# Variants of an antibody Fv against an XRE-family helix-turn-helix domain

The target is the XRE-family helix-turn-helix domain of a DNA-binding transcriptional regulator from Pseudomonadota.

Target sequence (residues cited without a prefix): MKPRTLTADERETALMALLRQLIQGNLTEGQLLRTLRREVLSLSQGDYADLVGISRRTLSDIERDTGNASLATMNRVFRPLGLRVGVLPRQPALLGRLLAEDGKQIEPTKKGN

Starting Fv (heavy chain H: and light chain L:, each numbered sequentially): VH: QVQLVQSGAEVKKPGASVKVSCKASGYTLVSNLMHWVRQAPGQGLEWMGRINRDDGYIKYAPRLQDRVTMTRDTSTSTVYMELSSLRSEDTAVYYCARDDEDGIKYWGQGTTVTVSS VL: DVVMTQSPLSLPVTLGQPASISCKSSQSLSLGFPFMHLNWFQQRPGQSPRRLIYWEKDISSGVPDRFSGSGSGTDFTLKISRVEAEDVGVYYCMQDVQALDTFGQGTRLEIK

All structures and outcomes here are computed predictions, untested by experiment.

## Round 1: H:N52T

The predicted verdict on the H:N52T variant is that the change is inconsequential. In CDR-H2, H:N52 forms a hydrogen bond to the backbone of G53, in a target loop. Threonine, also small, polar and uncharged, makes the same bond. The starting design remains the parent sequence.

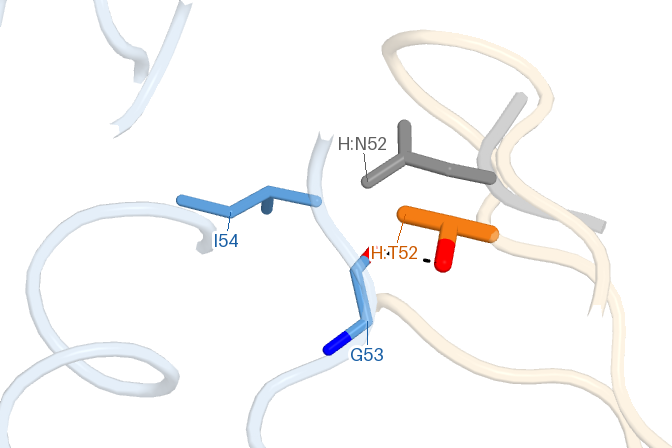
H:N52T beside G53 and I54, with the old side chain in gray, the new one in orange and target residues in blue. Only one of the repeated predictions is pictured each time, with dashes for its possible hydrogen bonds; only those that persist from model to model count as bonds in the text.

## Round 2: H:Y57T

H:Y57T is expected to leave the strength of the complex about the same. The CDR-H2 tyrosine hydrogen-bonds to D50 and lies across D50, G53, I54 and S55, whereas threonine reaches only S55. H:R50 also loses its bond to the L51 backbone, and H:D55 its bonds to the S55 and T58 side chains. The contacts do not explain why these losses cost so little. The change is not kept.

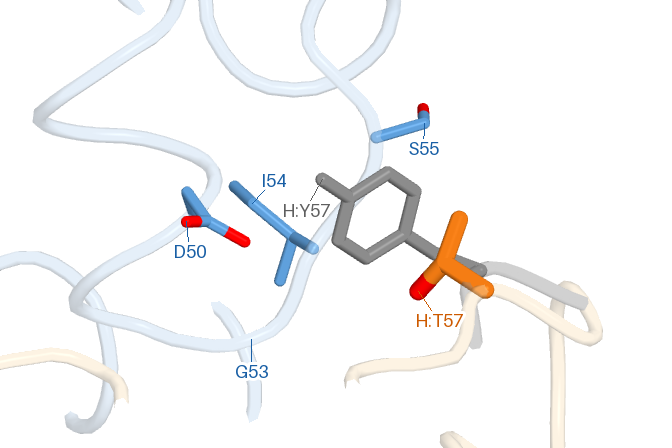
H:Y57T with target residues D50, G53, I54 and S55.

## Round 3: H:E101I

With H:E101I, predicted affinity holds. This CDR-H3 position trades a hydrogen bond to N75 for packing against N75 and R84. Elsewhere, the bond from H:D55 to the S55 side chain and the contact of L:W55 with G82 disappear. Gains and losses may roughly cancel, and the parent sequence stands.

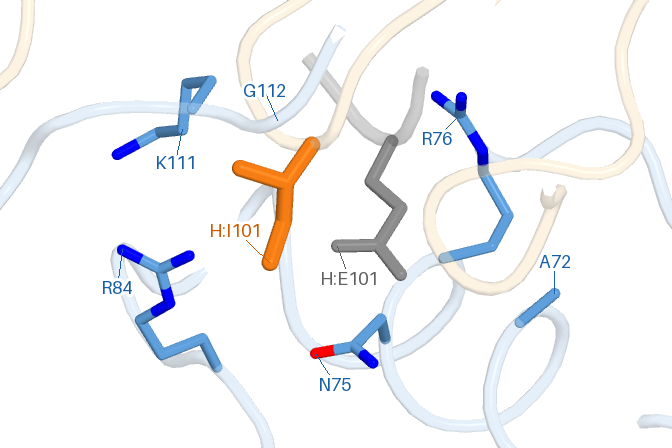
H:E101I among target residues including N75, R76 and R84.

## Round 4: H:D54T

In the presence of H:D54T, modelled binding appears unaffected. The CDR-H2 aspartate only grazes S70 and T73, and threonine finds no lasting partner, so there is probably little to lose here. The aspartate stays.

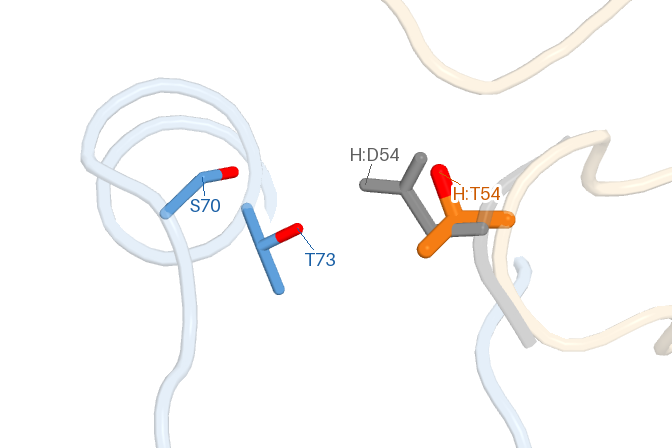
H:D54T near target residues S70 and T73.

## Round 5: H:D55L

The complex bearing H:D55L is predicted to be far looser than that of the parent sequence. H:D55, in CDR-H2, hydrogen-bonds to the backbone of S55 and the side chains of S55 and T58. The leucine variant cannot be placed reliably on the target, so its contacts are unknown.

A leucine side chain cannot accept hydrogen bonds, which plausibly makes it a poor match for this polar patch. Since the two side-chain bonds vanish without evident cost in round 2, the backbone bond or the charge may matter more. The change is rejected.

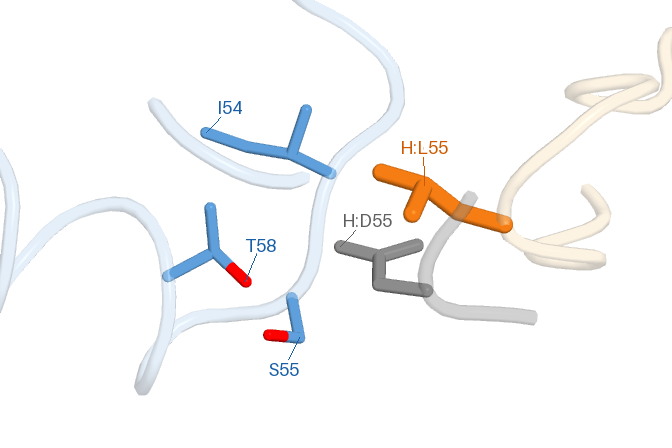
H:D55L with target residues I54, S55 and T58.

## Round 6: H:D102L

For the H:D102L variant, the computed verdict is beneficial. Both residues bond to R79 through their own backbone, so the direct contact at this CDR-H3 position is the same. Elsewhere, L:H37 leaves P80 and H:R50 comes close to the like-charged R76, neither of which accounts for a gain. Removing one charge from a run of four acidic residues might ease repulsion within the loop, but that is conjecture. This variant becomes the parent sequence.

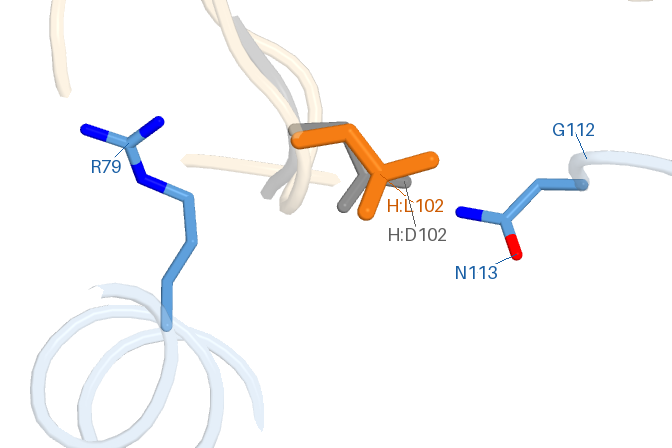
H:D102L with target residues R79, G112 and N113.

## Round 7: H:E101I

Made alongside H:L102, H:E101I is expected to weaken the complex. The glutamate now simply rests against N75. Isoleucine touches N75, R76 and R79 and adds a backbone hydrogen bond to R79, while H:R50 no longer sits close to R76. These contacts look favorable and do not explain the decline. Possibly a loop that has already given up one acid can ill afford to lose another near these arginines. The glutamate is retained.

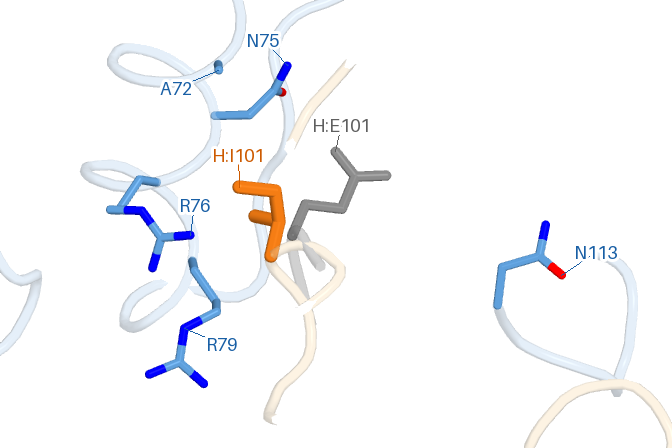
H:E101I among target residues including N75, R76 and R79.

## Round 8: H:D99E

As a result of H:D99E, predicted affinity increases. The CDR-H3 aspartate forms a salt bridge with R76 alone. Glutamate, one methylene longer, pairs with both R76 and R79, which lie about a turn apart on a target helix.

The surroundings adjust as well. R79 gives up its salt bridge with L:D96 and bonds to the backbone of H:D100 in place of H:L102. H:L29 gains a contact with L71 and a backbone-to-backbone bond with A72. The longer reach probably underlies the gain, perhaps helped by these shifts. H:D99E joins the parent sequence.

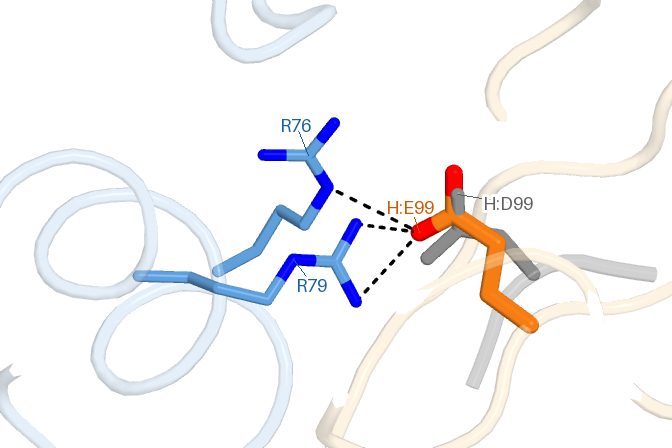
H:D99E with target residues R76 and R79.

## Round 9: H:Y57N

In the presence of H:Y57N, modelled binding appears diminished. Asparagine still touches G53 and I54 but loses S55 and D50, including the hydrogen bond. H:L29 parts from L71, and H:R50 loses its bond to the L51 backbone and its proximity to R76. Reduced coverage of the target may contribute, yet the small threonine is tolerated in round 2, so the cost seems to depend on the particular replacement or on the parent sequence. Tyrosine stays.

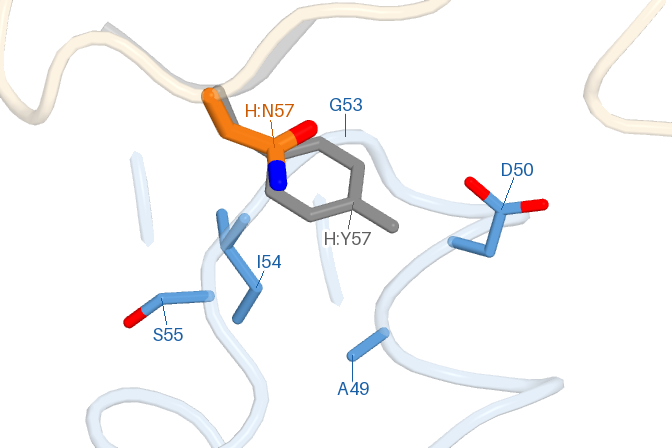
H:Y57N with target residues A49, D50, G53, I54 and S55.

## Round 10: L:P34N

The complex formed with L:P34N is predicted to be tighter than with the parent sequence. The CDR-L1 proline has no consistent contact with the target, while asparagine hydrogen-bonds to D9 in the helix near the target's N terminus. An amide can donate a bond to a carboxylate, as proline cannot, and this is the likeliest source of the gain, though a freer backbone may also help. The change is carried forward.

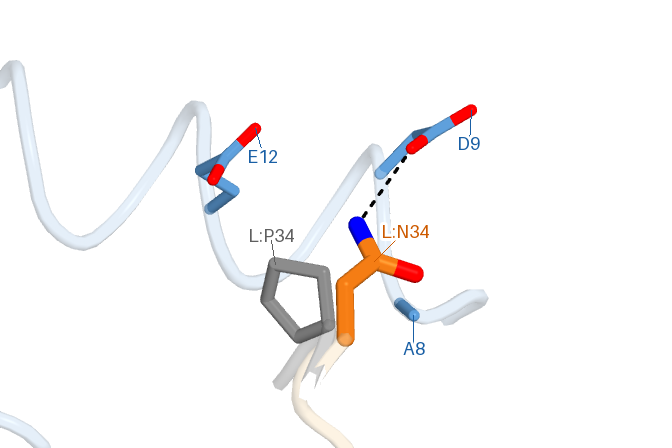
L:P34N with target residues A8, D9 and E12.

## Round 11: H:S31N

The computed verdict on H:S31N is strongly detrimental. In CDR-H1, serine and asparagine alike only brush A72, R76 and R79. The differences lie with their neighbors: H:L29 loses its contact with L71 and the backbone bond it now makes to N75, and H:N32 loses its bond to T73. The larger side chain may unsettle the loop's fit against this helix. Serine is retained.

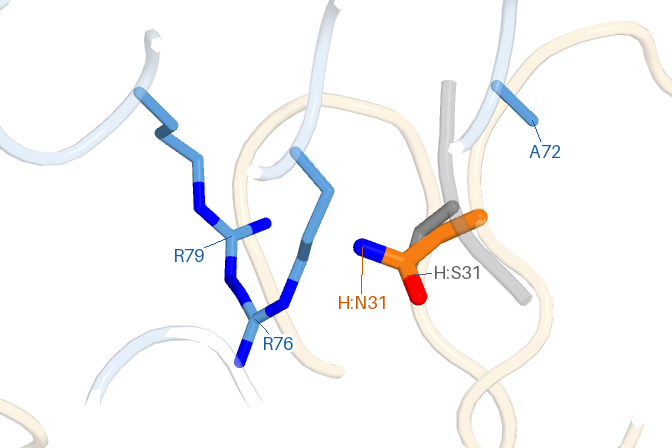
H:S31N with target residues A72, R76 and R79.

## Round 12: L:S60N

L:S60N is expected to leave binding essentially unchanged. The CDR-L2 serine makes only glancing contact with G112, near the target's C terminus, and asparagine makes none that persists. The position appears peripheral, and the change is not adopted.

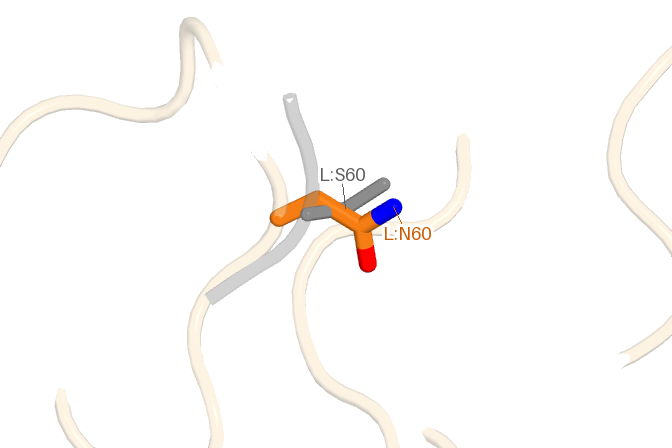
L:S60N, with no target residue near enough to be drawn.

## Round 13: H:N52D

As a result of H:N52D, predicted affinity falls sharply. Aspartate abandons the G53 backbone and forms a salt bridge with R76, which loses its bridge to H:E99. The bond from H:N32 to T73 also breaks. H:D55 regains its bond to the S55 side chain and H:R50 is no longer close to R76, but these do not compensate.

Neutral threonine preserves the G53 bond in round 1, so charge is the probable cause: the new acid seems to draw R76 away from an existing partner. The parent sequence stands.

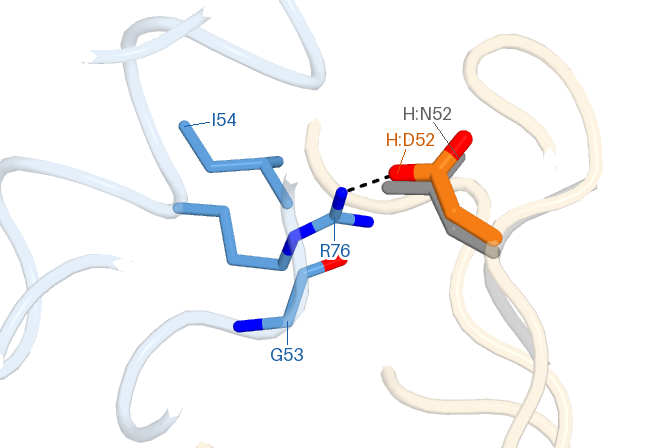
H:N52D with target residues G53, I54 and R76.

## Round 14: H:Y57H

With H:Y57H present, computed binding appears weaker. Histidine keeps the tyrosine's packing partners and its bond to D50, and adds a bond to the I54 backbone, so local contacts do not explain the result. The cost may lie in CDR-H1, where H:L29 loses L71 and N75, and H:N32 loses T73. The change is discarded.

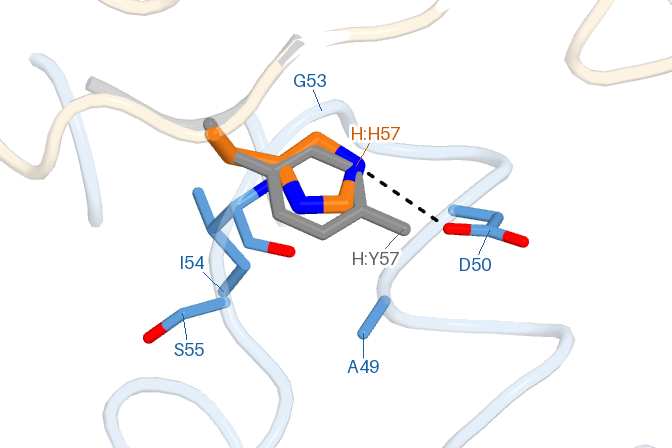
H:Y57H with target residues A49, D50, G53, I54 and S55.

## Round 15: H:E101I

The complex bearing H:E101I is predicted to be far looser than that of the current parent sequence. Here the glutamate makes a salt bridge with R84 and a backbone bond to R79. Isoleucine replaces both with packing against N75 and R84, and the bonds from H:D100 to R79 and H:N32 to T73 are lost too. The same change is neutral in round 3 and harmful in round 7; it probably costs more now because the glutamate has acquired a charged partner. It is not kept.

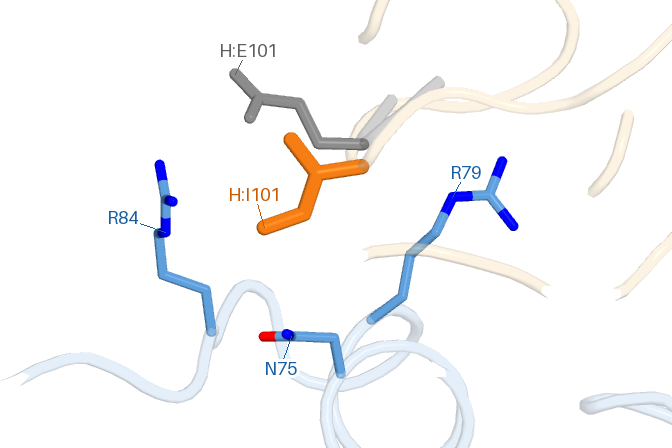
H:E101I with target residues N75, R79 and R84.

## The final design: H:D99E/H:D102L/L:P34N

The best variant in the series is H:D99E/H:D102L/L:P34N. It is predicted to bind far better than the starting design, with moderate confidence in the modelled interface.

Final sequence: VH: QVQLVQSGAEVKKPGASVKVSCKASGYTLVSNLMHWVRQAPGQGLEWMGRINRDDGYIKYAPRLQDRVTMTRDTSTSTVYMELSSLRSEDTAVYYCAREDELGIKYWGQGTTVTVSS VL: DVVMTQSPLSLPVTLGQPASISCKSSQSLSLGFNFMHLNWFQQRPGQSPRRLIYWEKDISSGVPDRFSGSGSGTDFTLKISRVEAEDVGVYYCMQDVQALDTFGQGTRLEIK

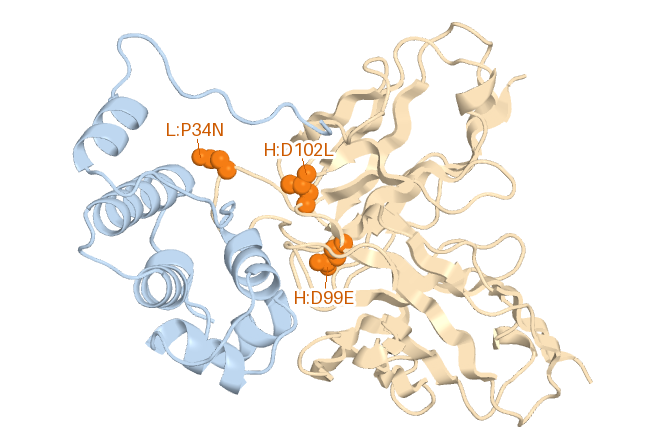
The final complex, with the target in pale blue, the binder in pale orange and the side chains of H:D99E/H:D102L/L:P34N as orange spheres.

## What the target wants from a binder

The predictions favor well-placed acids in CDR-H3 opposite the target's arginines: H:E99 reaching R76 and R79, and H:E101 paired with R84. At H:102, leucine is preferred to aspartate.

Along the stretch from D50 to T58, they favor a small neutral hydrogen-bonding residue at H:52, aspartate at H:55 and, in the later parent sequences, tyrosine at H:57. H:R50 and H:K59 also engage D50, though neither is varied. In CDR-L1, a hydrogen-bond donor at L:34 suits D9. It is flanked by the untested L:F33 and L:F35, which lie against a largely hydrophobic surface including L15, L41 and L81.

The predictions disfavor an acid at H:52, a hydrophobic replacement for H:D55 or a salt-bridged H:E101, and enlargement of H:S31 to asparagine. They also favor keeping CDR-H1 seated against L71 to N75, since every variant that loses the bond from H:N32 to T73 fares worse, even when it gains a contact elsewhere.